Side-chain changes in a minibinder against a hemerythrin-like protein

A phenylalanine, set among charged and aliphatic residues on a helical surface, marked the binding site on the target, a hemerythrin-like domain-containing protein from Spirochaetota. The sequence used may represent one domain of it.

Target sequence: MKLDVIRELNADHARLASTLGVLSGRPELDAEAVLLLKDVRAQLSAHLEREDRKLYPEMRAAAEKNESLREMLKVMGLEMNEISAKAVALIDGWIAGKGAGRFAEDFAFLHALLKDRIQREENKLYAKYLKL

Starting minibinder, 83 residues: MSLIEELIKSVREYADSEDSKKREKLYERMKEIIRRFPEEKQPVIDYLHTRIVIAYWEKIEFESKEDFRKRIEALEKELRKLE

The predicted pose of the binder on its target:
């Protein structure tokens, strides 16, 4: 039940981390990088949809009677909105052929940002979910 | 040096960096410092930190210095509440 949801979300994270890792260190925004970026874009969207459908309804219900959880969800949600908006803007731009001159540097920052967020989701958000 | 002053110093070093490899190391250092704060405070500090990193990114792309400066000020204000 809860373990199944977390297993699915961790699999999403592993797919994202793997594809981001393959992209890591590439110097150019070439055709192969664009195909990998399309994969990341789809993986990110599917993962966020899965969280919204399978994780957050139960988390929000629990937060109605737990102020600490409510504040954590609020702040992590605001942060995710910022991260996802920036990630989508960068990725969609790269797929359209924009930003090639700074690709390697900008991707490194996006990768670090996503990696840190993934770790915090697993260490905090998913850990809280398992204890509900 | 207090944990608060360590984080603020690292944020300012990040802000002044012209070398992307140095910024990568400073990013990881800032994350290590944040993990040393009380667990219940880490989400708000992480959020404010993320906004600073994104604003710095946009500063070098769009030369938007005012938003970047405001986000550093917001983090400093929030950290001072812990004193």
């Amino acid at each position: 039940m809860k373990l199944d949801v977390i297993r699915e979300l961790n699999a999403d994270h592993a797919r994202l981390a793997s594809t981001l890792g393959v992209l890591s260190g590439r110097p150019e925004l070439d055709a192969e990088a664009v195909l990998l970026l399309k994969d990341v874009r789809a993986q990110l969207s599917a993962h966020l949809e899965r969280e919204d459908r399978k994780l957050y309804p139960e988390m929000r219900a629990a937060a109605e009677k737990n102020e600490s959880l409510r504040e954590m969800l609020k702040v992590m949600g605001l942060e995710m909105n910022e991260i996802s908006a920036k990630a989508v803007a960068l990725i969609d731009g790269w797929i359209a052929g924009k930003g090639a001159g700074r690709f390697a540097e900008d991707f490194a920052f996006l990768h670090a940002l996503l990696k840190d967020r993934i770790q915090r989701e697993e260490n905090k958000l998913y850990a809280k979910y398992l204890k509900l | 040096m207090s944990l608060i002053e360590e984080l603020i110093k690292s944020v300012r070093e990040y802000a002044d960096s012209e070398d992307s490899k140095k910024r990568e190391k400073l990013y990881e250092r800032m994350k290590e410092i944040i993990r040393r704060f009380p667990e219940e405070k880490q989400p708000v500090i992480d959020y404010l930190h993320t906004r600073i990193v994104i604003a710095y990114w946009e500063k070098i792309e769009f030369e938007s210095k005012e938003d970047f400066r405001k986000r550093i000020e917001a983090l400093e204000k929030e950290l001072r509440k812990l004193e």

All structures and outcomes were computed rather than measured, each effect coming from a comparison of predicted interfaces. Initially, that phenylalanine, target F109, touched binder Y14, R23 and W57, from helices 1, 2 and 3 respectively. Helix 3 supplied most of the remaining interface. Each round made changes to the parent, the best binder so far.

Round 1 changed D to N at position 46 and I to G at position 60, and predicted binding improved. On helix 3, D46 had formed a salt bridge with target R120 but lay near the acidic target D116. N46 still rested against R120, plausibly with less repulsion. G60 gave up a marginal contact with target R102, and binder E39 gained a salt bridge to target K124. Both changes were carried forward, their contributions unresolved.

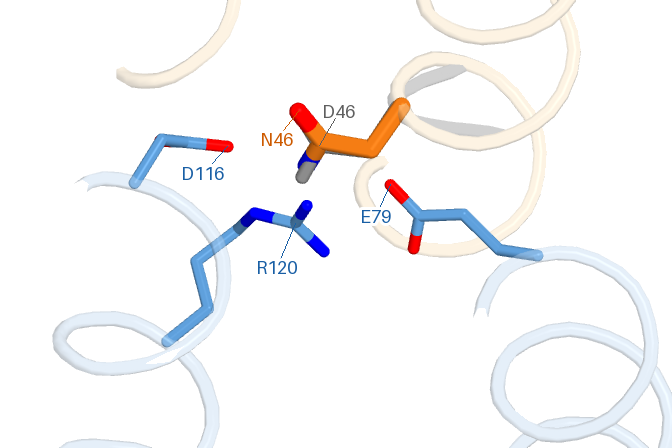
D to N at position 46 near target E79, D116 and R120, with the old side chain gray, the new orange and target residues blue. Throughout, dashed lines are the polar contacts of just the one model drawn; the text follows the consensus of the predictions, so the two can differ.

In round 2, W to Y at position 57 and E to R at position 58 greatly reduced predicted binding. The binder shifted, and Y57 lost the tryptophan's contacts with target E105, D106 and F109. E58 had paired with target K86, whereas R58 paired with target E79 and approached the like-charged R120. Binder I54 also lost touch with K86.

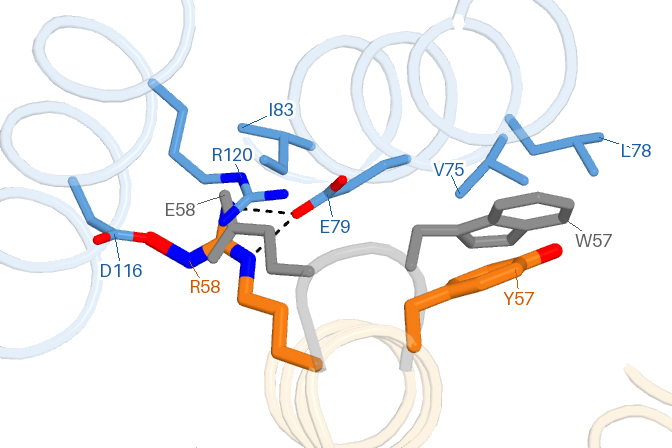
W to Y at position 57 and E to R at position 58, with the old binder overlaid on the new pose and target E79, D116 and R120 drawn.

Round 3 combined K to F at position 31 with Y to F at position 47. Predicted binding was sharply reduced, and the binder could not be placed reliably. In the parent, K31 on helix 2 paired with target D116, while Y47 on helix 3 covered target V75, L78 and E79. Removing the lysine's charge was one possible cause.

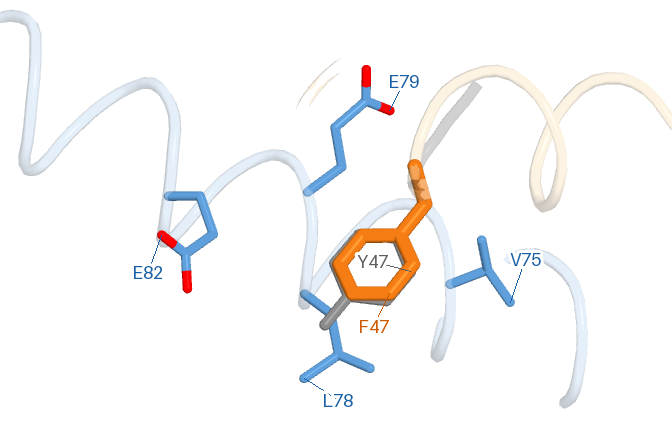
Y to F at position 47, with target V75, L78, E79 and E82.

With Y to F at position 27 and T to I at position 50, round 4 reduced predicted binding. F27 on helix 2 still touched target A112 and L113 and added D116. I50 on helix 3 stayed against target E79 and I83 but lacked threonine's hydrogen bond to E79. Each change removed a hydroxyl, and either loss may have mattered.

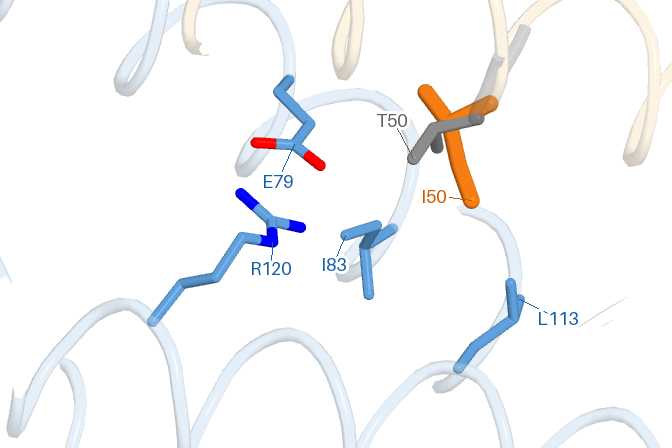
T to I at position 50, with target E79, I83, L113 and R120.

Round 5 changed R to I at position 23 and K to R at position 31, which greatly reduced predicted binding. R31 reproduced the lysine's contacts, but I23 exchanged a salt bridge with target E105 for contact with target A108. That loss seemed the likelier cause, and gains elsewhere, including a bridge from binder E24 to target K115, did not compensate.

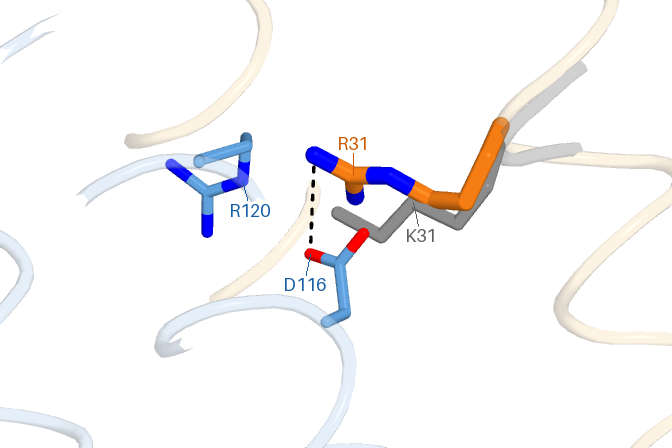
K to R at position 31, with target D116 and R120.

After Y to R at position 47 and W to Y at position 57 in round 6, predicted binding was much reduced. R47 retained the tyrosine's partners and added a salt bridge to target E82. Y57 touched target K86 and L90 and hydrogen-bonded to D106, but left F109. The new polar bonds may have been poor substitutes for nonpolar contact.

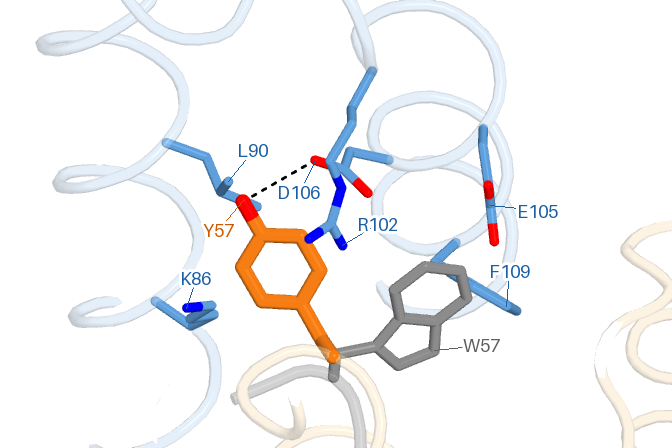
W to Y at position 57, with target K86, L90, D106 and F109.

Round 7 changed E to M at position 24 and W to I at position 57, improving predicted binding. On helix 2, E24 had only grazed target A108, whereas M24 lay across A108, F109 and A112, a nonpolar patch suited to methionine. I57 kept target F109 and traded the acidic E105 and D106 for L90. Binder Y14 and R23 also gained contact with F109, and binder Y27 hydrogen-bonded to the target A112 backbone. Better enclosure of F109 probably helped, and both changes entered the parent.

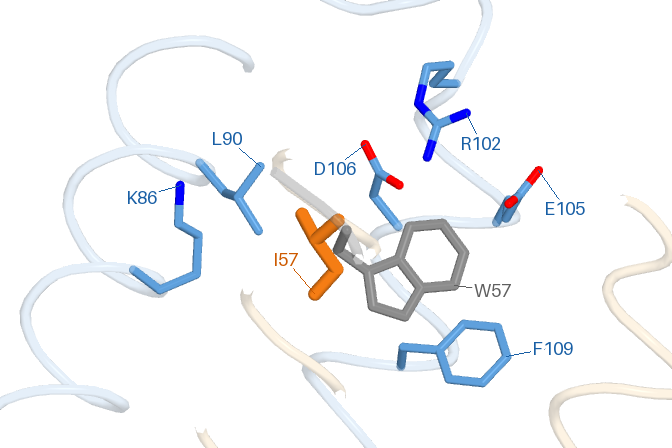
W to I at position 57, with target L90, E105, D106 and F109.

In round 8, M to W at position 24 and Y to W at position 56 reduced predicted binding. W24 covered the same patch as methionine, and W56 engaged target R102, which tyrosine had scarcely reached. However, binder Y47 lost target V75 and binder T50 lost its packing against target E79, suggesting that the added bulk disturbed helix 3.

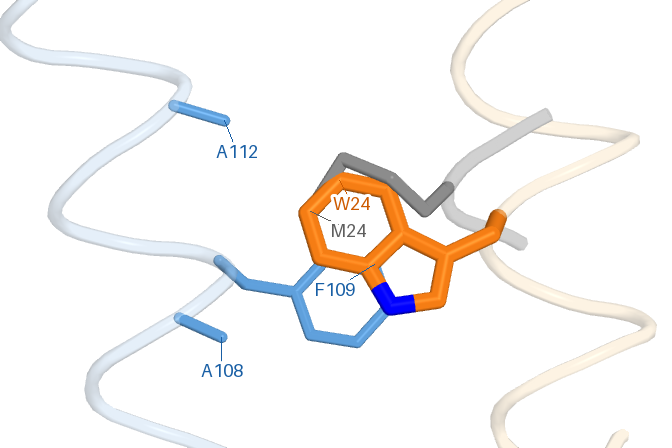
M to W at position 24, with target A108, F109 and A112.

Round 9, with E to D at position 39 and Y to F at position 56, left predicted binding essentially unchanged. The shorter acid still paired with target K124, and F56 remained at the fringe of target R102 and E105. The parent was retained.

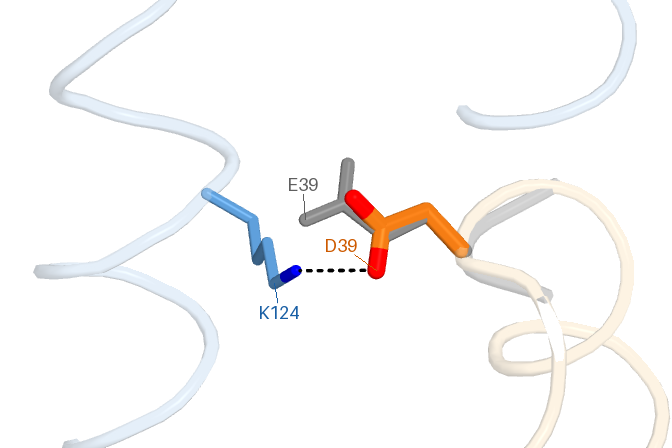
E to D at position 39, with target K124.

Round 10 paired E to A at position 39 with Y to W at position 47, and predicted binding was reduced. A39 could not keep the salt bridge to target K124, while W47 held target L78 and E79 but lost V75. Either loss could have outweighed the new contacts of binder Y27 with target F109 and D116.

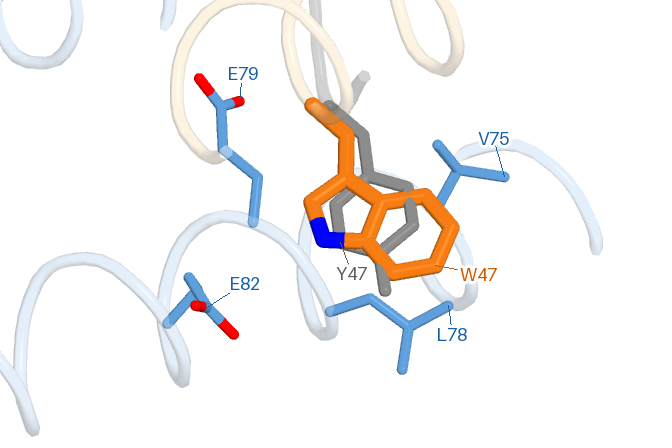
Y to W at position 47, with target V75, L78, E79 and E82.

Changing N to A at position 46 and I to W at position 57 reduced predicted binding in round 11. A46 still touched target R120, and W57 spread beyond target L90 and F109 to K86, D106, L110 and L113. Binder P43 and R51 lost target V75 and E82, respectively, so the large ring may have fitted at the expense of the rest of its helix.

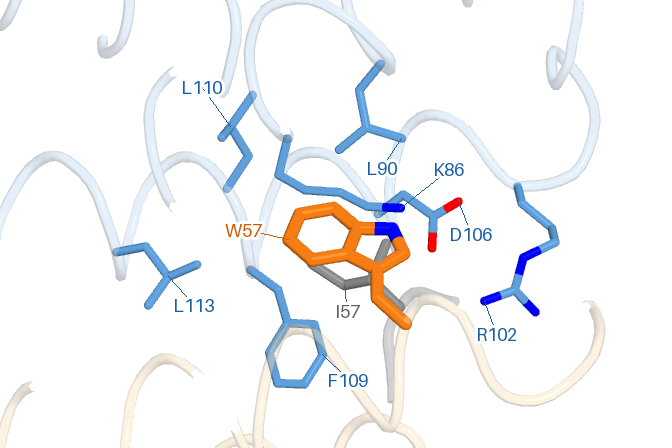
I to W at position 57, with target K86, L90, F109 and L113.

Round 12 changed Y to F at position 47 and E to D at position 61. Predicted binding was about the same, and neither change was kept. F47 preserved contact with target V75, L78 and E79 and added E82, while neither acid at 61 engaged the target steadily. The tyrosine hydroxyl thus appeared dispensable, pointing to position 31 as the likelier problem in round 3.

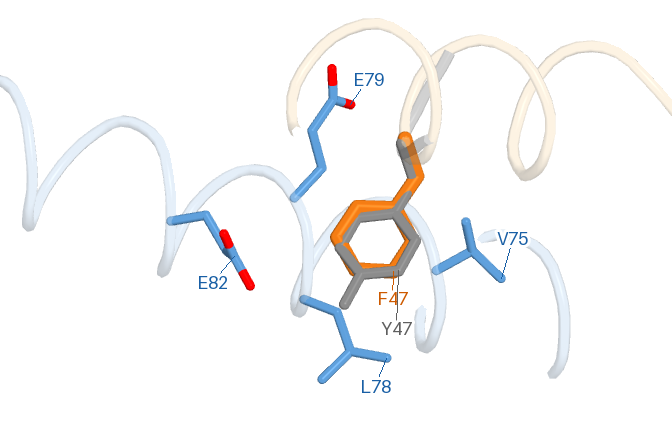
Y to F at position 47, with target V75, L78, E79 and E82.

In round 13, I to M at position 57 and E to K at position 61 left predicted binding effectively unchanged. M57 exchanged target L90 for K86 and D106 but kept F109, which may have sufficed. K61 came near the like-charged target K86 without an evident net cost. The parent stood.

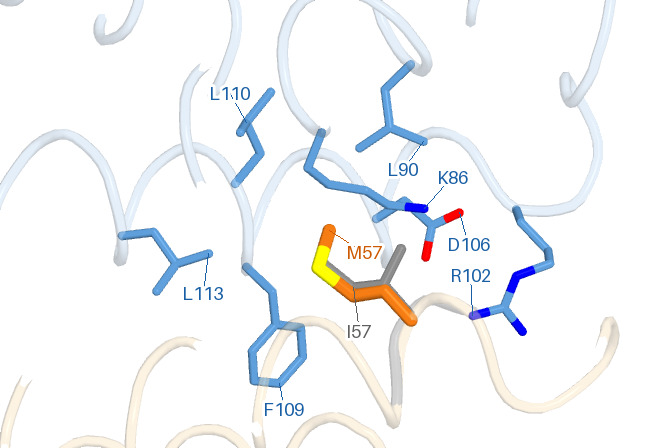
I to M at position 57, with target K86, L90, D106 and F109.

Round 14 introduced E to K at position 39 and Y to N at position 47, reducing predicted binding. The charge reversal removed the bridge to target K124, and the small, polar N47 kept target E79 but lost V75 and L78. Binder T50 and I54 also lost packing, consistent with a less well seated helix 3.

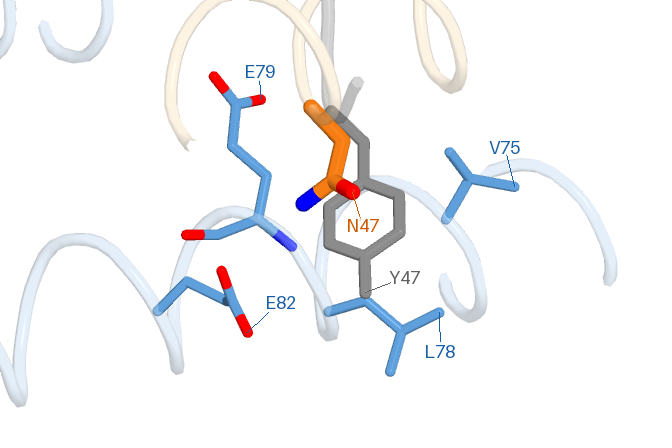
Y to N at position 47, with target V75, L78, E79 and E82.

With N to E at position 46 and V to W at position 53 in round 15, predicted binding was greatly reduced. E46 formed a salt bridge with target R120 but sat near the acidic target E79 and D116. W53 kept target F109 and lost the valine's contact with L113. Repulsion, crowding or both probably outweighed new polar bonds to target E82 and K124.

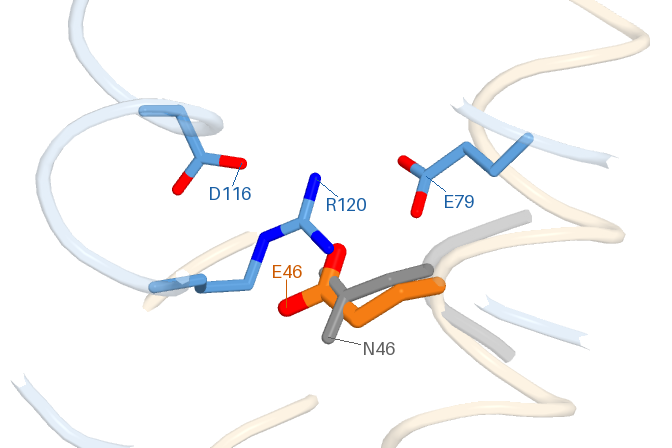
N to E at position 46, with target E79, D116 and R120.

Round 16 changed S to A at position 20 and E to D at position 58, with no appreciable effect on predicted binding. A20 touched target E105 as serine had, and D58 preserved the salt bridge to target K86 despite no longer packing against it. Neither change was adopted.

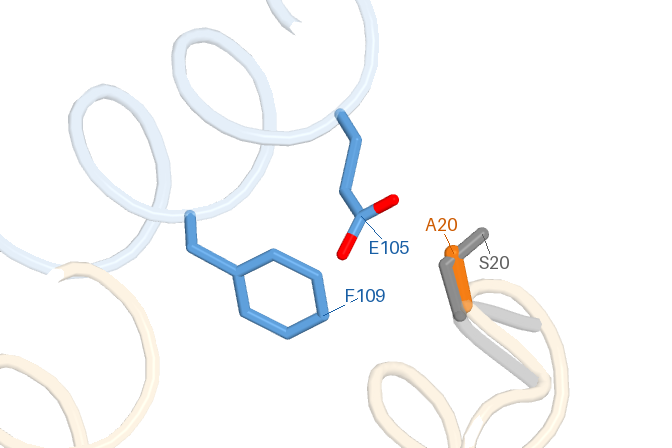
S to A at position 20, with target E105 and F109.

In round 17, R to Y at position 23 and R to N at position 51 strongly reduced predicted binding. Y23 remained against target F109 but lost the bridge to E105, and the shorter N51 largely withdrew from target E82. As in round 5, removing positive charge beside target acids was a plausible cause.

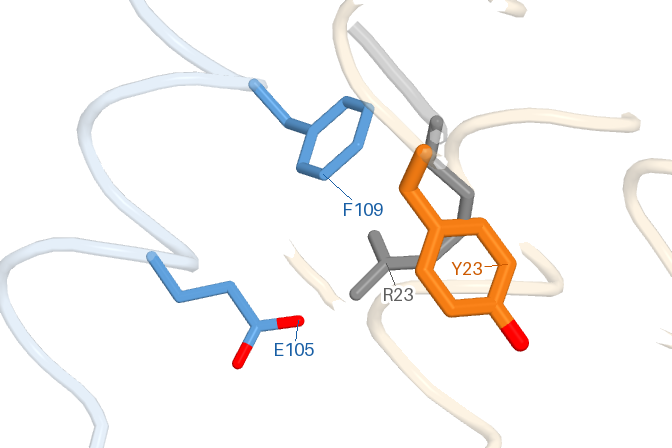
R to Y at position 23, with target E105 and F109.

The best design came from round 7 and carried M24, N46, I57 and G60. Its predicted binding was greatly improved over the start, and its interface was modelled with confidence.

Final sequence: MSLIEELIKSVREYADSEDSKKRMKLYERMKEIIRRFPEEKQPVINYLHTRIVIAYIEKGEFESKEDFRKRIEALEKELRKLE

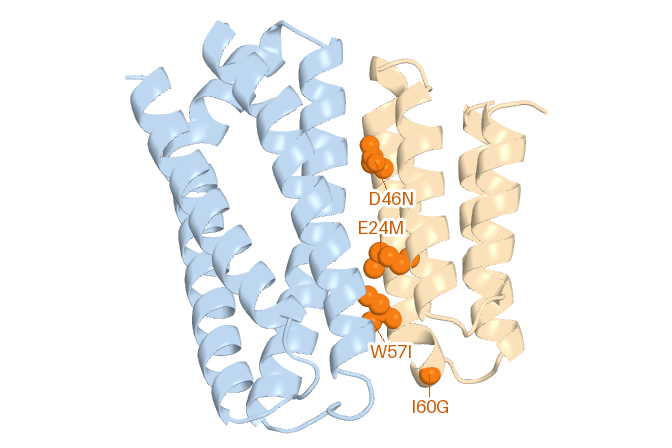
The final complex, with the target pale blue, the binder pale orange and side chains that differ from the start as orange spheres.

Because changes came in pairs, preferences at single positions remained inferences. The predictions favored surrounding target F109 with binder Y14, R23 and moderately sized nonpolar side chains: M24, V53 and I or M at 57. Along helix 3, they favored Y or F at 47 over target V75 and L78, a hydrogen-bonding T50 at target E79, and a neutral N46 beside target R120. Complementary charges bordered these contacts, with binder R23, K31 and acids at 39 and 58 meeting target E105, D116, K124 and K86, respectively. The predictions disfavored removing or reversing those binder charges, placing an acid at 46 or tyrosine at 57, and using tryptophan at 24, 47, 53 or 57, even where it touched more of the target.